# Antibody Fv substitutions against ribosomal protein uS15

The target is small ribosomal subunit protein uS15 from Campylobacter jejuni subsp. jejuni serotype O:2.

Target sequence: MALDSAKKAEIVAKFAKKPGDTGSTEVQVALLTARIAELTEHLKIYKKDFSSRLGLLKLVGQRKRLLSYLKRKDYNSYSKLITELNLRDK

Starting Fv, with heavy (HC) and light (LC) chains each numbered sequentially: VH: QVQLVQSGAEVKKPGASVKVSCKASGYTFTFDDINWVRQAPGQGLEWMGWIDLSSGDTNYAQKVQGRVTMTADTSTSTAYMDLRSLRSDDTAVYYCARSDGIIKPYEMDVWGQGTTVTVSS VL: DIVMTQTPLSLSVTPGQPASISCKSSQSLLGFIGNNYLYWYLQKPGQPPQLLIYKASNRYSGVPDRFSGSGSGTDFTLKISRVEAEDVGIYYCMQTRNDPYTFGQGTKVEIK

Here is the predicted structure of the unmutated complex.
Amino acid sequence: MALDSAKKAEIVAKFAKKPGDTGSTEVQVALLTARIAELTEHLKIYKKDFSSRLGLLKLVGQRKRLLSYLKRKDYNSYSKLITELNLRDK
Amino acid sequence: QVQLVQSGAEVKKPGASVKVSCKASGYTFTFDDINWVRQAPGQGLEWMGWIDLSSGDTNYAQKVQGRVTMTADTSTSTAYMDLRSLRSDDTAVYYCARSDGIIKPYEMDVWGQGTTVTVSS
Amino acid sequence: DIVMTQTPLSLSVTPGQPASISCKSSQSLLGFIGNNYLYWYLQKPGQPPQLLIYKASNRYSGVPDRFSGSGSGTDFTLKISRVEAEDVGIYYCMQTRNDPYTFGQGTKVEIK
């Protein structure tokens, strides 16, 4: 399951700290969140796709680690990000 | 088949506590939220809070903050809502409802049958 | 808190006729990837609420296609193209954009 290029570019533009920023923590969390959302919808239909379920768990774990880092590094950016993405990270 | 079965009706006096259980069957009790929603007689629905089963984190509505504790026992697939210092305006039907999915918040798609709690002197 | 306002609060419908319920939120429910965190529930007499529509426009599994949701941001509509006797009950909109989750006041739908 992969985002199309146009959607990725939209997300990067929205969350980039500066033009051309594709690797900041905020951008990475946003891209992961979009991908997790798509994979979750896939698994509602294909409930026995255990390979995709393991992939989803890995993405959720990766996002958690990035959010923990951002919370320590820049709490204000973290707080804005979790509100914008509708997340419950504590 | 996913199902939530709640404990039976309770009659309590003001100042007492009530603990409502919500037992899940037909799925693995791992990544869901359990929400608690109540409905006073003749009134609308009021969200009370959720418990995140994957982390144990909770979030309570301000109106009940300080009087409610939501817990879960994953070994028995049972969630609990403990409401203390009961008042007459806590008389309601209490529902548990799951949010299925790893991305939260998610729709409350499976609801328990409801537990009537009556608080009267 | 996001306030959810439903109109009308009561609706009497001739069988087979359409019905429309409005839900307005005090803040945008539009989320990150363009999803609206708006849901419609039906509570039939003596039953717990049941999910009809999730994320503004998606019918939940098993929900008849006479039910449709639309809208974005702060203005949402539930439509029933042909009301049947089994559709009687109280309809609630609900949001999960922000904690606390909040419901509209409910719209009672009756057959006249």

All structures and binding outcomes here are computed, and none has been tested experimentally.

## Round 1: HC Y106E and LC Y101W

With the starting design as the baseline, HC Y106E with LC Y101W lowers predicted affinity. Beforehand, HC Tyr106 rests against target Thr40 and LC Tyr101 hydrogen-bonds to target Arg88. Glutamate removes an aromatic ring and tryptophan lacks tyrosine's hydroxyl, so either could be costly, but the variant cannot be placed reliably on the target. Both tyrosines stay.

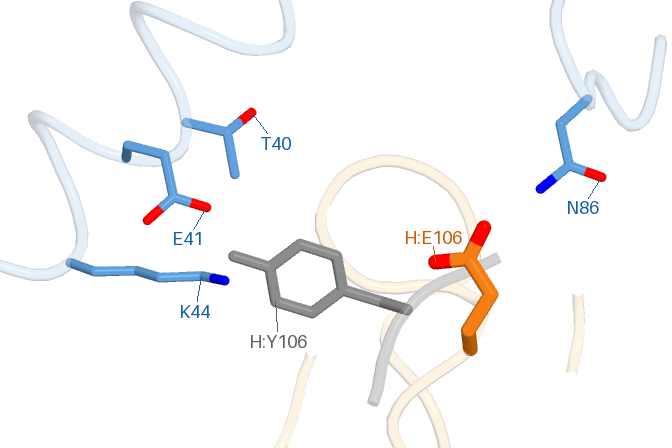
HC Y106E, with the old side chain in gray, the new one in orange, and target Thr40, Glu41, Lys44 and Asn86 in blue. These views use one predicted model apiece and draw its polar contacts as dashes; some don't hold up in repeat predictions, and the text doesn't count them.

## Round 2: HC E107R and LC R97L

The variant with HC E107R and LC R97L is predicted to bind more weakly than the start and is dropped. HC Glu107 forms a salt bridge with target Lys44, and LC Arg97 hydrogen-bonds to the backbone of target Thr83. The new pose is uncertain, but arginine may repel the lysine, and a leucine side chain cannot donate a hydrogen bond.

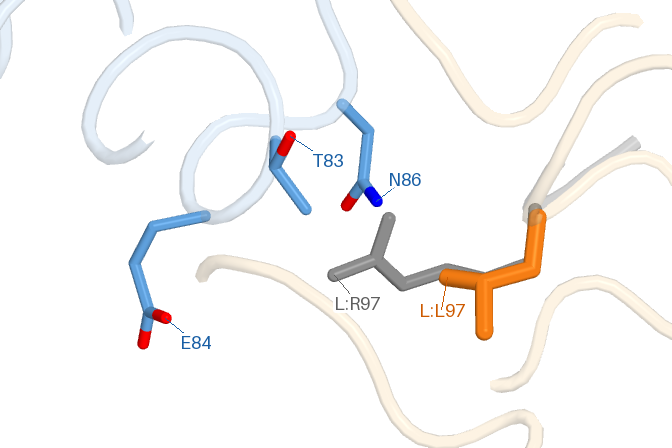
LC R97L with target Thr83, Glu84 and Asn86.

## Round 3: HC K104Q

If HC K104Q is introduced, the predicted verdict is essentially no change. Lysine lies against target Arg88, whereas glutamine finds no lasting partner. Changes elsewhere may cancel out: HC Tyr106 gains a hydrogen bond to the backbone of target Asn86, while LC Lys55 loses its salt bridge with target Glu41. The start remains the best design so far.

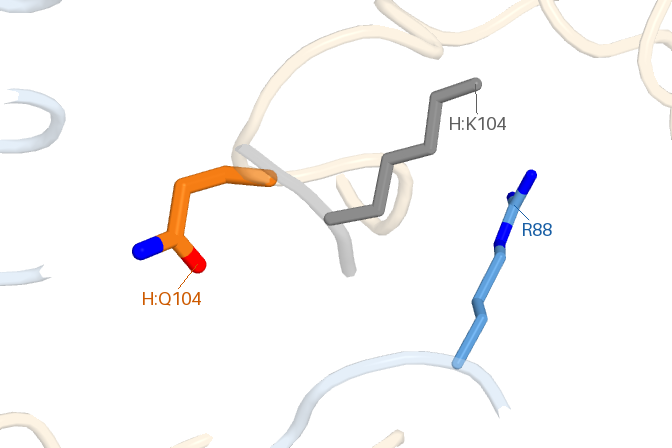
HC K104Q with target Arg88.

## Round 4: HC W50Q and LC T96N

With HC W50Q and LC T96N, the binder is expected to underperform the start. HC Trp50 packs against target Arg88, and the backbone of LC Thr96 hydrogen-bonds to target Asn86. Losing an aromatic face beside arginine may hurt, though the variant has no dependable pose and the two effects cannot be separated. Neither is kept.

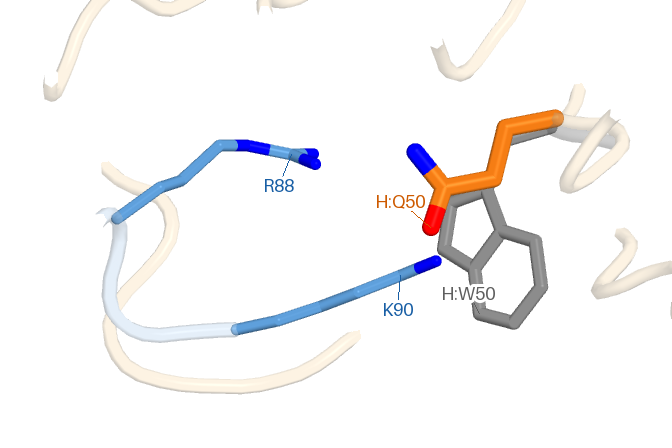
HC W50Q with target Arg88 and Lys90, the old binder overlaid on the new pose.

## Round 5: HC W50E

The computed binding call for HC W50E is a loss, so tryptophan stays. Glutamate could in principle pair with target Arg88, yet no convincing binding mode emerges. Complementary charge appears to be a poor replacement here for the broad indole ring.

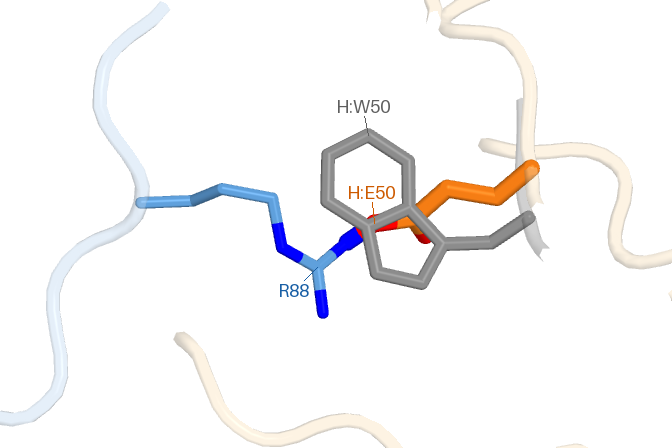
HC W50E with target Arg88.

## Round 6: HC D57M and LC R97T

After HC D57M and LC R97T, the modeled interface is plausibly less stable, and the pair is dropped. HC Asp57 only grazes target Lys90, while LC Arg97 reaches the backbone of target Thr83. Methionine removes a charge near the lysine and threonine may be too short for the hydrogen bond, but the new contacts are unresolved.

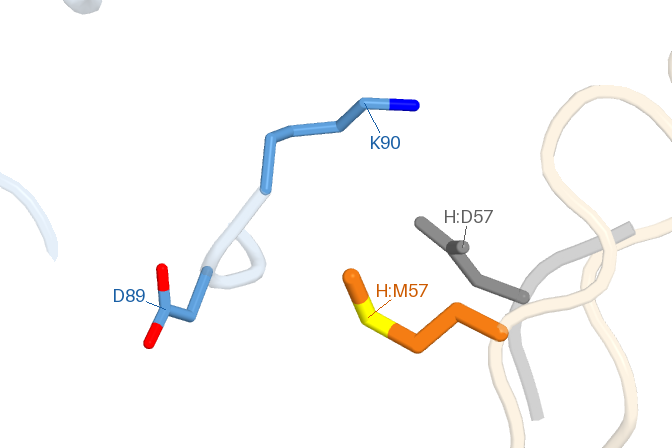
HC D57M with target Asp89 and Lys90.

## Round 7: LC F32M

LC F32M keeps predicted affinity near the starting baseline and is not adopted. LC Phe32 covers a largely hydrophobic target patch of Ile11, Phe15, Ala30, Thr33, Ala34 and Leu85. Methionine is also hydrophobic, but its placement is uncertain, so contacts do not explain the tie.

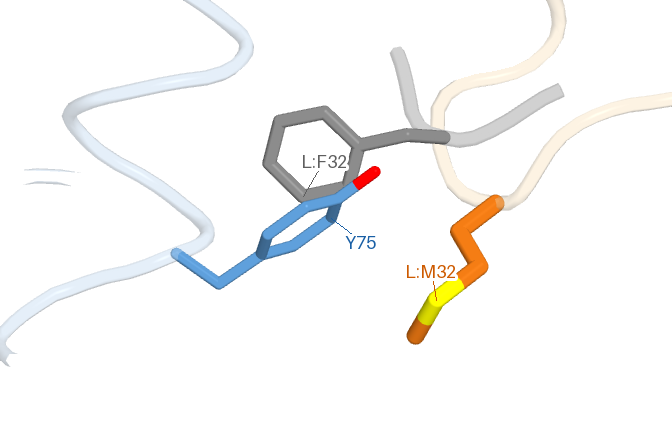
LC F32M with target Tyr75, the old binder overlaid on the new pose.

## Round 8: HC K104Q and LC F32A

The variant with HC K104Q and LC F32A is predicted to bind more tightly than the start and becomes the best design so far. The pose shifts. LC Ala32 gives up most of the hydrophobic patch and sits against target Phe15 and Glu84, with its backbone hydrogen-bonded to target Lys14 and the Glu84 backbone. LC Tyr54 now meets target Lys44, although the bridge from LC Lys55 to target Glu41 is lost.

HC Gln104 again lacks a steady contact. Because K104Q alone is neutral, the gain probably depends on alanine, by itself or in combination. Its small size may let the loop backbone approach the target.

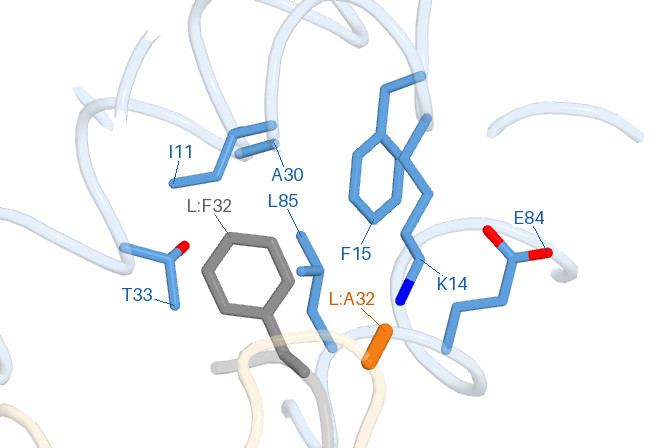
LC F32A with target Ile11, Lys14, Phe15, Ala30, Thr33, Glu84 and Leu85.

## Round 9: HC E107Y

If HC E107Y is introduced, the predicted verdict is severe impairment, so glutamate stays. Tyrosine cannot keep the salt bridge to target Lys44, and no reliable pose is found. Together with round 2, this suggests that the position needs a negative charge.

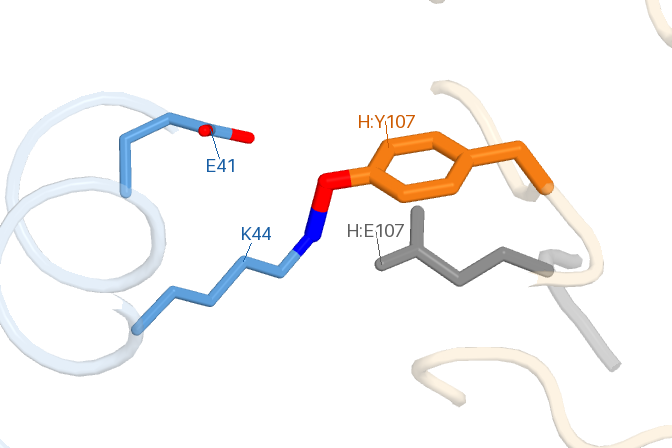
HC E107Y with target Glu41 and Lys44.

## Round 10: HC S99D

With HC S99D, the binder is predicted to outperform the best design so far, and the substitution carries forward. Serine has no consistent target contact, whereas aspartate forms a salt bridge with target Arg88, the likely source of the gain. HC Asp33 also gains a salt bridge to target Lys90, and HC Trp50 now packs against that lysine.

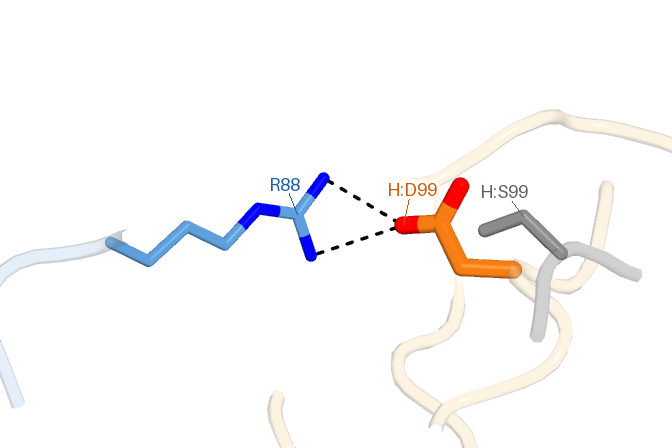
HC S99D with target Arg88.

## Round 11: LC I33L

The computed binding call for LC I33L is a gain, and it is kept. At this stage isoleucine touches only target Thr33, while leucine also reaches target Ile11, Phe15, Ala34 and Leu85. Branching farther from the backbone probably helps it fill the patch that LC Phe32 once covered.

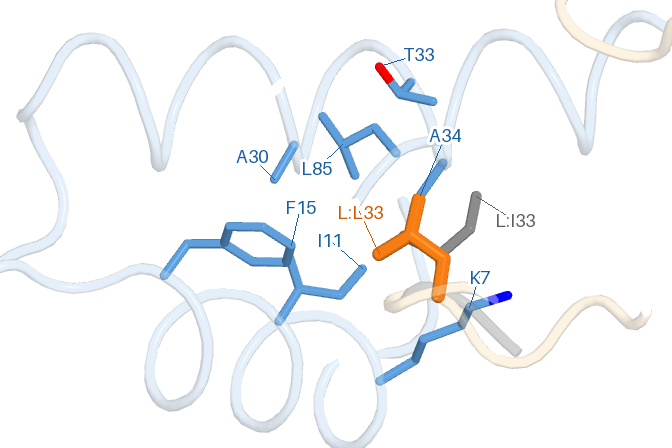
LC I33L with target Lys7, Ile11, Phe15, Ala30, Thr33, Ala34 and Leu85.

## Round 12: LC S61Y and LC R97E

After LC S61Y and LC R97E, the modeled interface is plausibly less stable, and both are dropped. LC Ser61 merely brushes target Lys47, whereas tyrosine packs against target Lys44 and Lys47 and hydrogen-bonds to the Lys44 backbone. LC Glu97 still bonds to target Asn86 but loses arginine's bond to the target Thr83 backbone. That loss or the charge reversal may outweigh the added contacts, though neither substitution is tested alone.

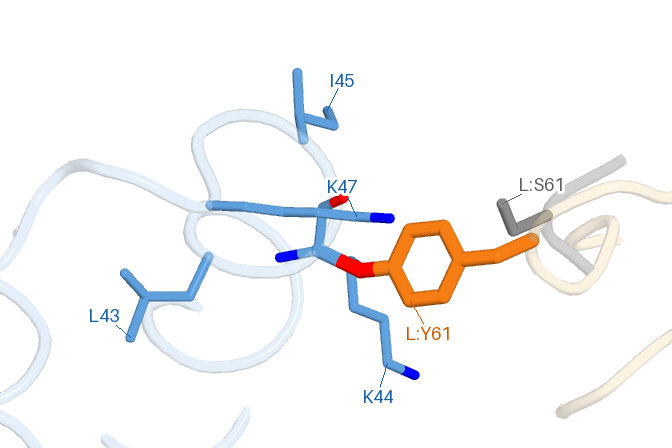
LC S61Y with target Leu43, Lys44, Ile45 and Lys47.

## Round 13: HC D99I

Relative to the best design so far, HC D99I lowers predicted affinity, so aspartate stays. Isoleucine loses the salt bridge to target Arg88 and finds no stable contact. The pose shifts, and HC Trp50 and HC Asp52 lose their hold on target Lys90. The aspartate thus seems to help anchor the target's C-terminal tail.

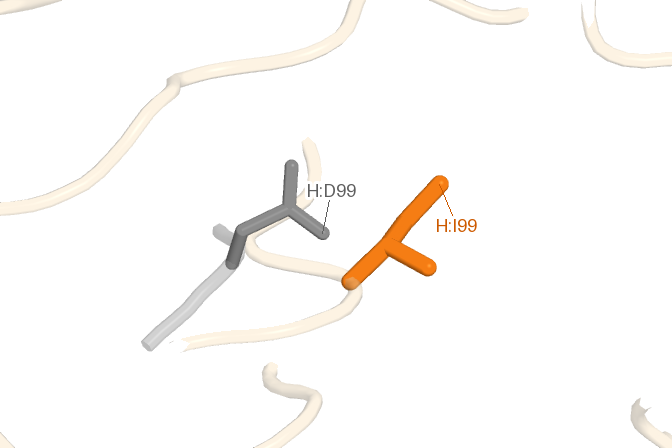
HC D99I, the old binder overlaid on the new pose, with no target residue close enough to draw.

## Round 14: HC P105N

The HC P105N variant is predicted to bind more tightly than the best design so far and replaces it. Proline has no steady contact by now, and asparagine only skims target Thr40 and Lys44, so direct contacts explain little. Removing proline's constraint may let the loop settle: new backbone hydrogen bonds run from HC Gly101 to target Lys90 and from HC Ile102 to target Arg63.

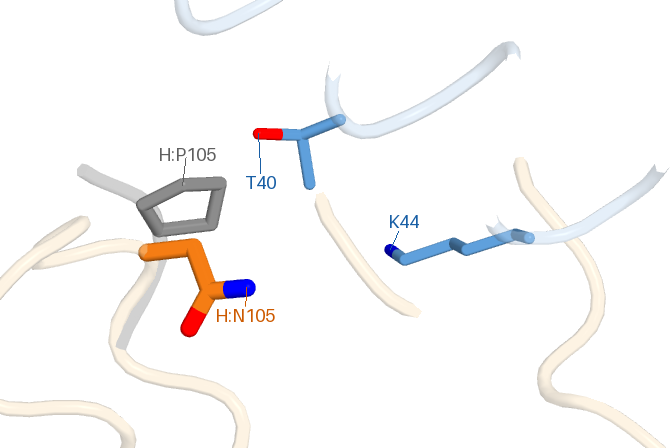
HC P105N with target Thr40 and Lys44.

## Round 15: HC G101L and HC Q104N

If HC G101L and HC Q104N are introduced, the predicted verdict is severe impairment, and neither is kept. Beforehand, the HC Gly101 backbone bonds to target Lys90, while HC Gln104 now rests on target Leu87 and hydrogen-bonds to the target Arg88 backbone. Leucine may crowd the loop and asparagine may fall short, but there is no trustworthy pose to confirm either.

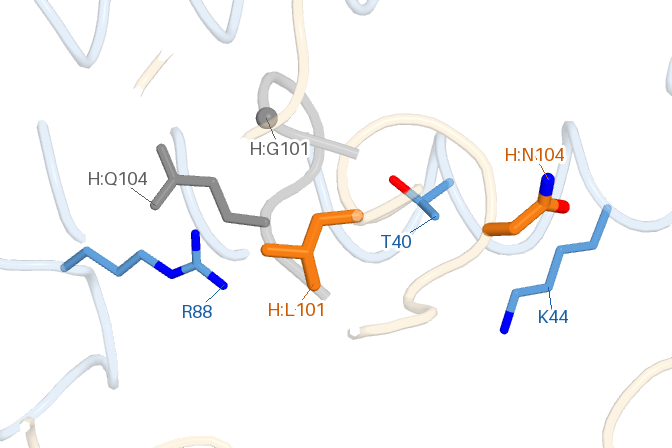
HC Q104N and HC G101L with target Thr40, Lys44 and Arg88, the old binder overlaid on the new pose.

## The design with HC S99D, K104Q, P105N and LC F32A, I33L

The round 14 variant ranks highest overall. It is predicted to bind far better than the start, with a confidently modeled interface.

Final sequences: VH: QVQLVQSGAEVKKPGASVKVSCKASGYTFTFDDINWVRQAPGQGLEWMGWIDLSSGDTNYAQKVQGRVTMTADTSTSTAYMDLRSLRSDDTAVYYCARDDGIIQNYEMDVWGQGTTVTVSS VL: DIVMTQTPLSLSVTPGQPASISCKSSQSLLGALGNNYLYWYLQKPGQPPQLLIYKASNRYSGVPDRFSGSGSGTDFTLKISRVEAEDVGIYYCMQTRNDPYTFGQGTKVEIK

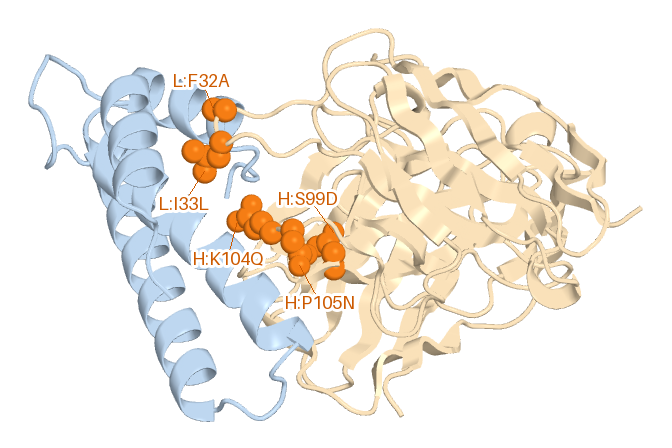
The whole final complex, with the target in pale blue, the binder in pale orange and side chains that differ from the start as orange spheres.

## What uS15 wants from a binder

The predictions favor acidic and aromatic side chains around the target's tail. HC Asp33, Asp52 and Asp99 pair with target Arg88 or Lys90, while HC Trp50, HC Tyr106 and LC Tyr101 pack against Arg88. HC Glu107 supplies a negative charge for target Lys44, and LC Arg97 offers a long hydrogen-bond donor to target Thr83 and Asn86.

At the hydrophobic patch around target Phe15, the models prefer a small LC Ala32 beside a space-filling LC Leu33. In the third HC binding loop, they favor Gly101, Gln104 and asparagine over proline at 105.

The predictions argue against removing the acid at HC 99 or 107, or the aromatic ring at HC 50. Replacing HC Gly101, HC Gln104, HC Tyr106, LC Arg97 or LC Tyr101 also looks risky, though that evidence comes only from paired substitutions.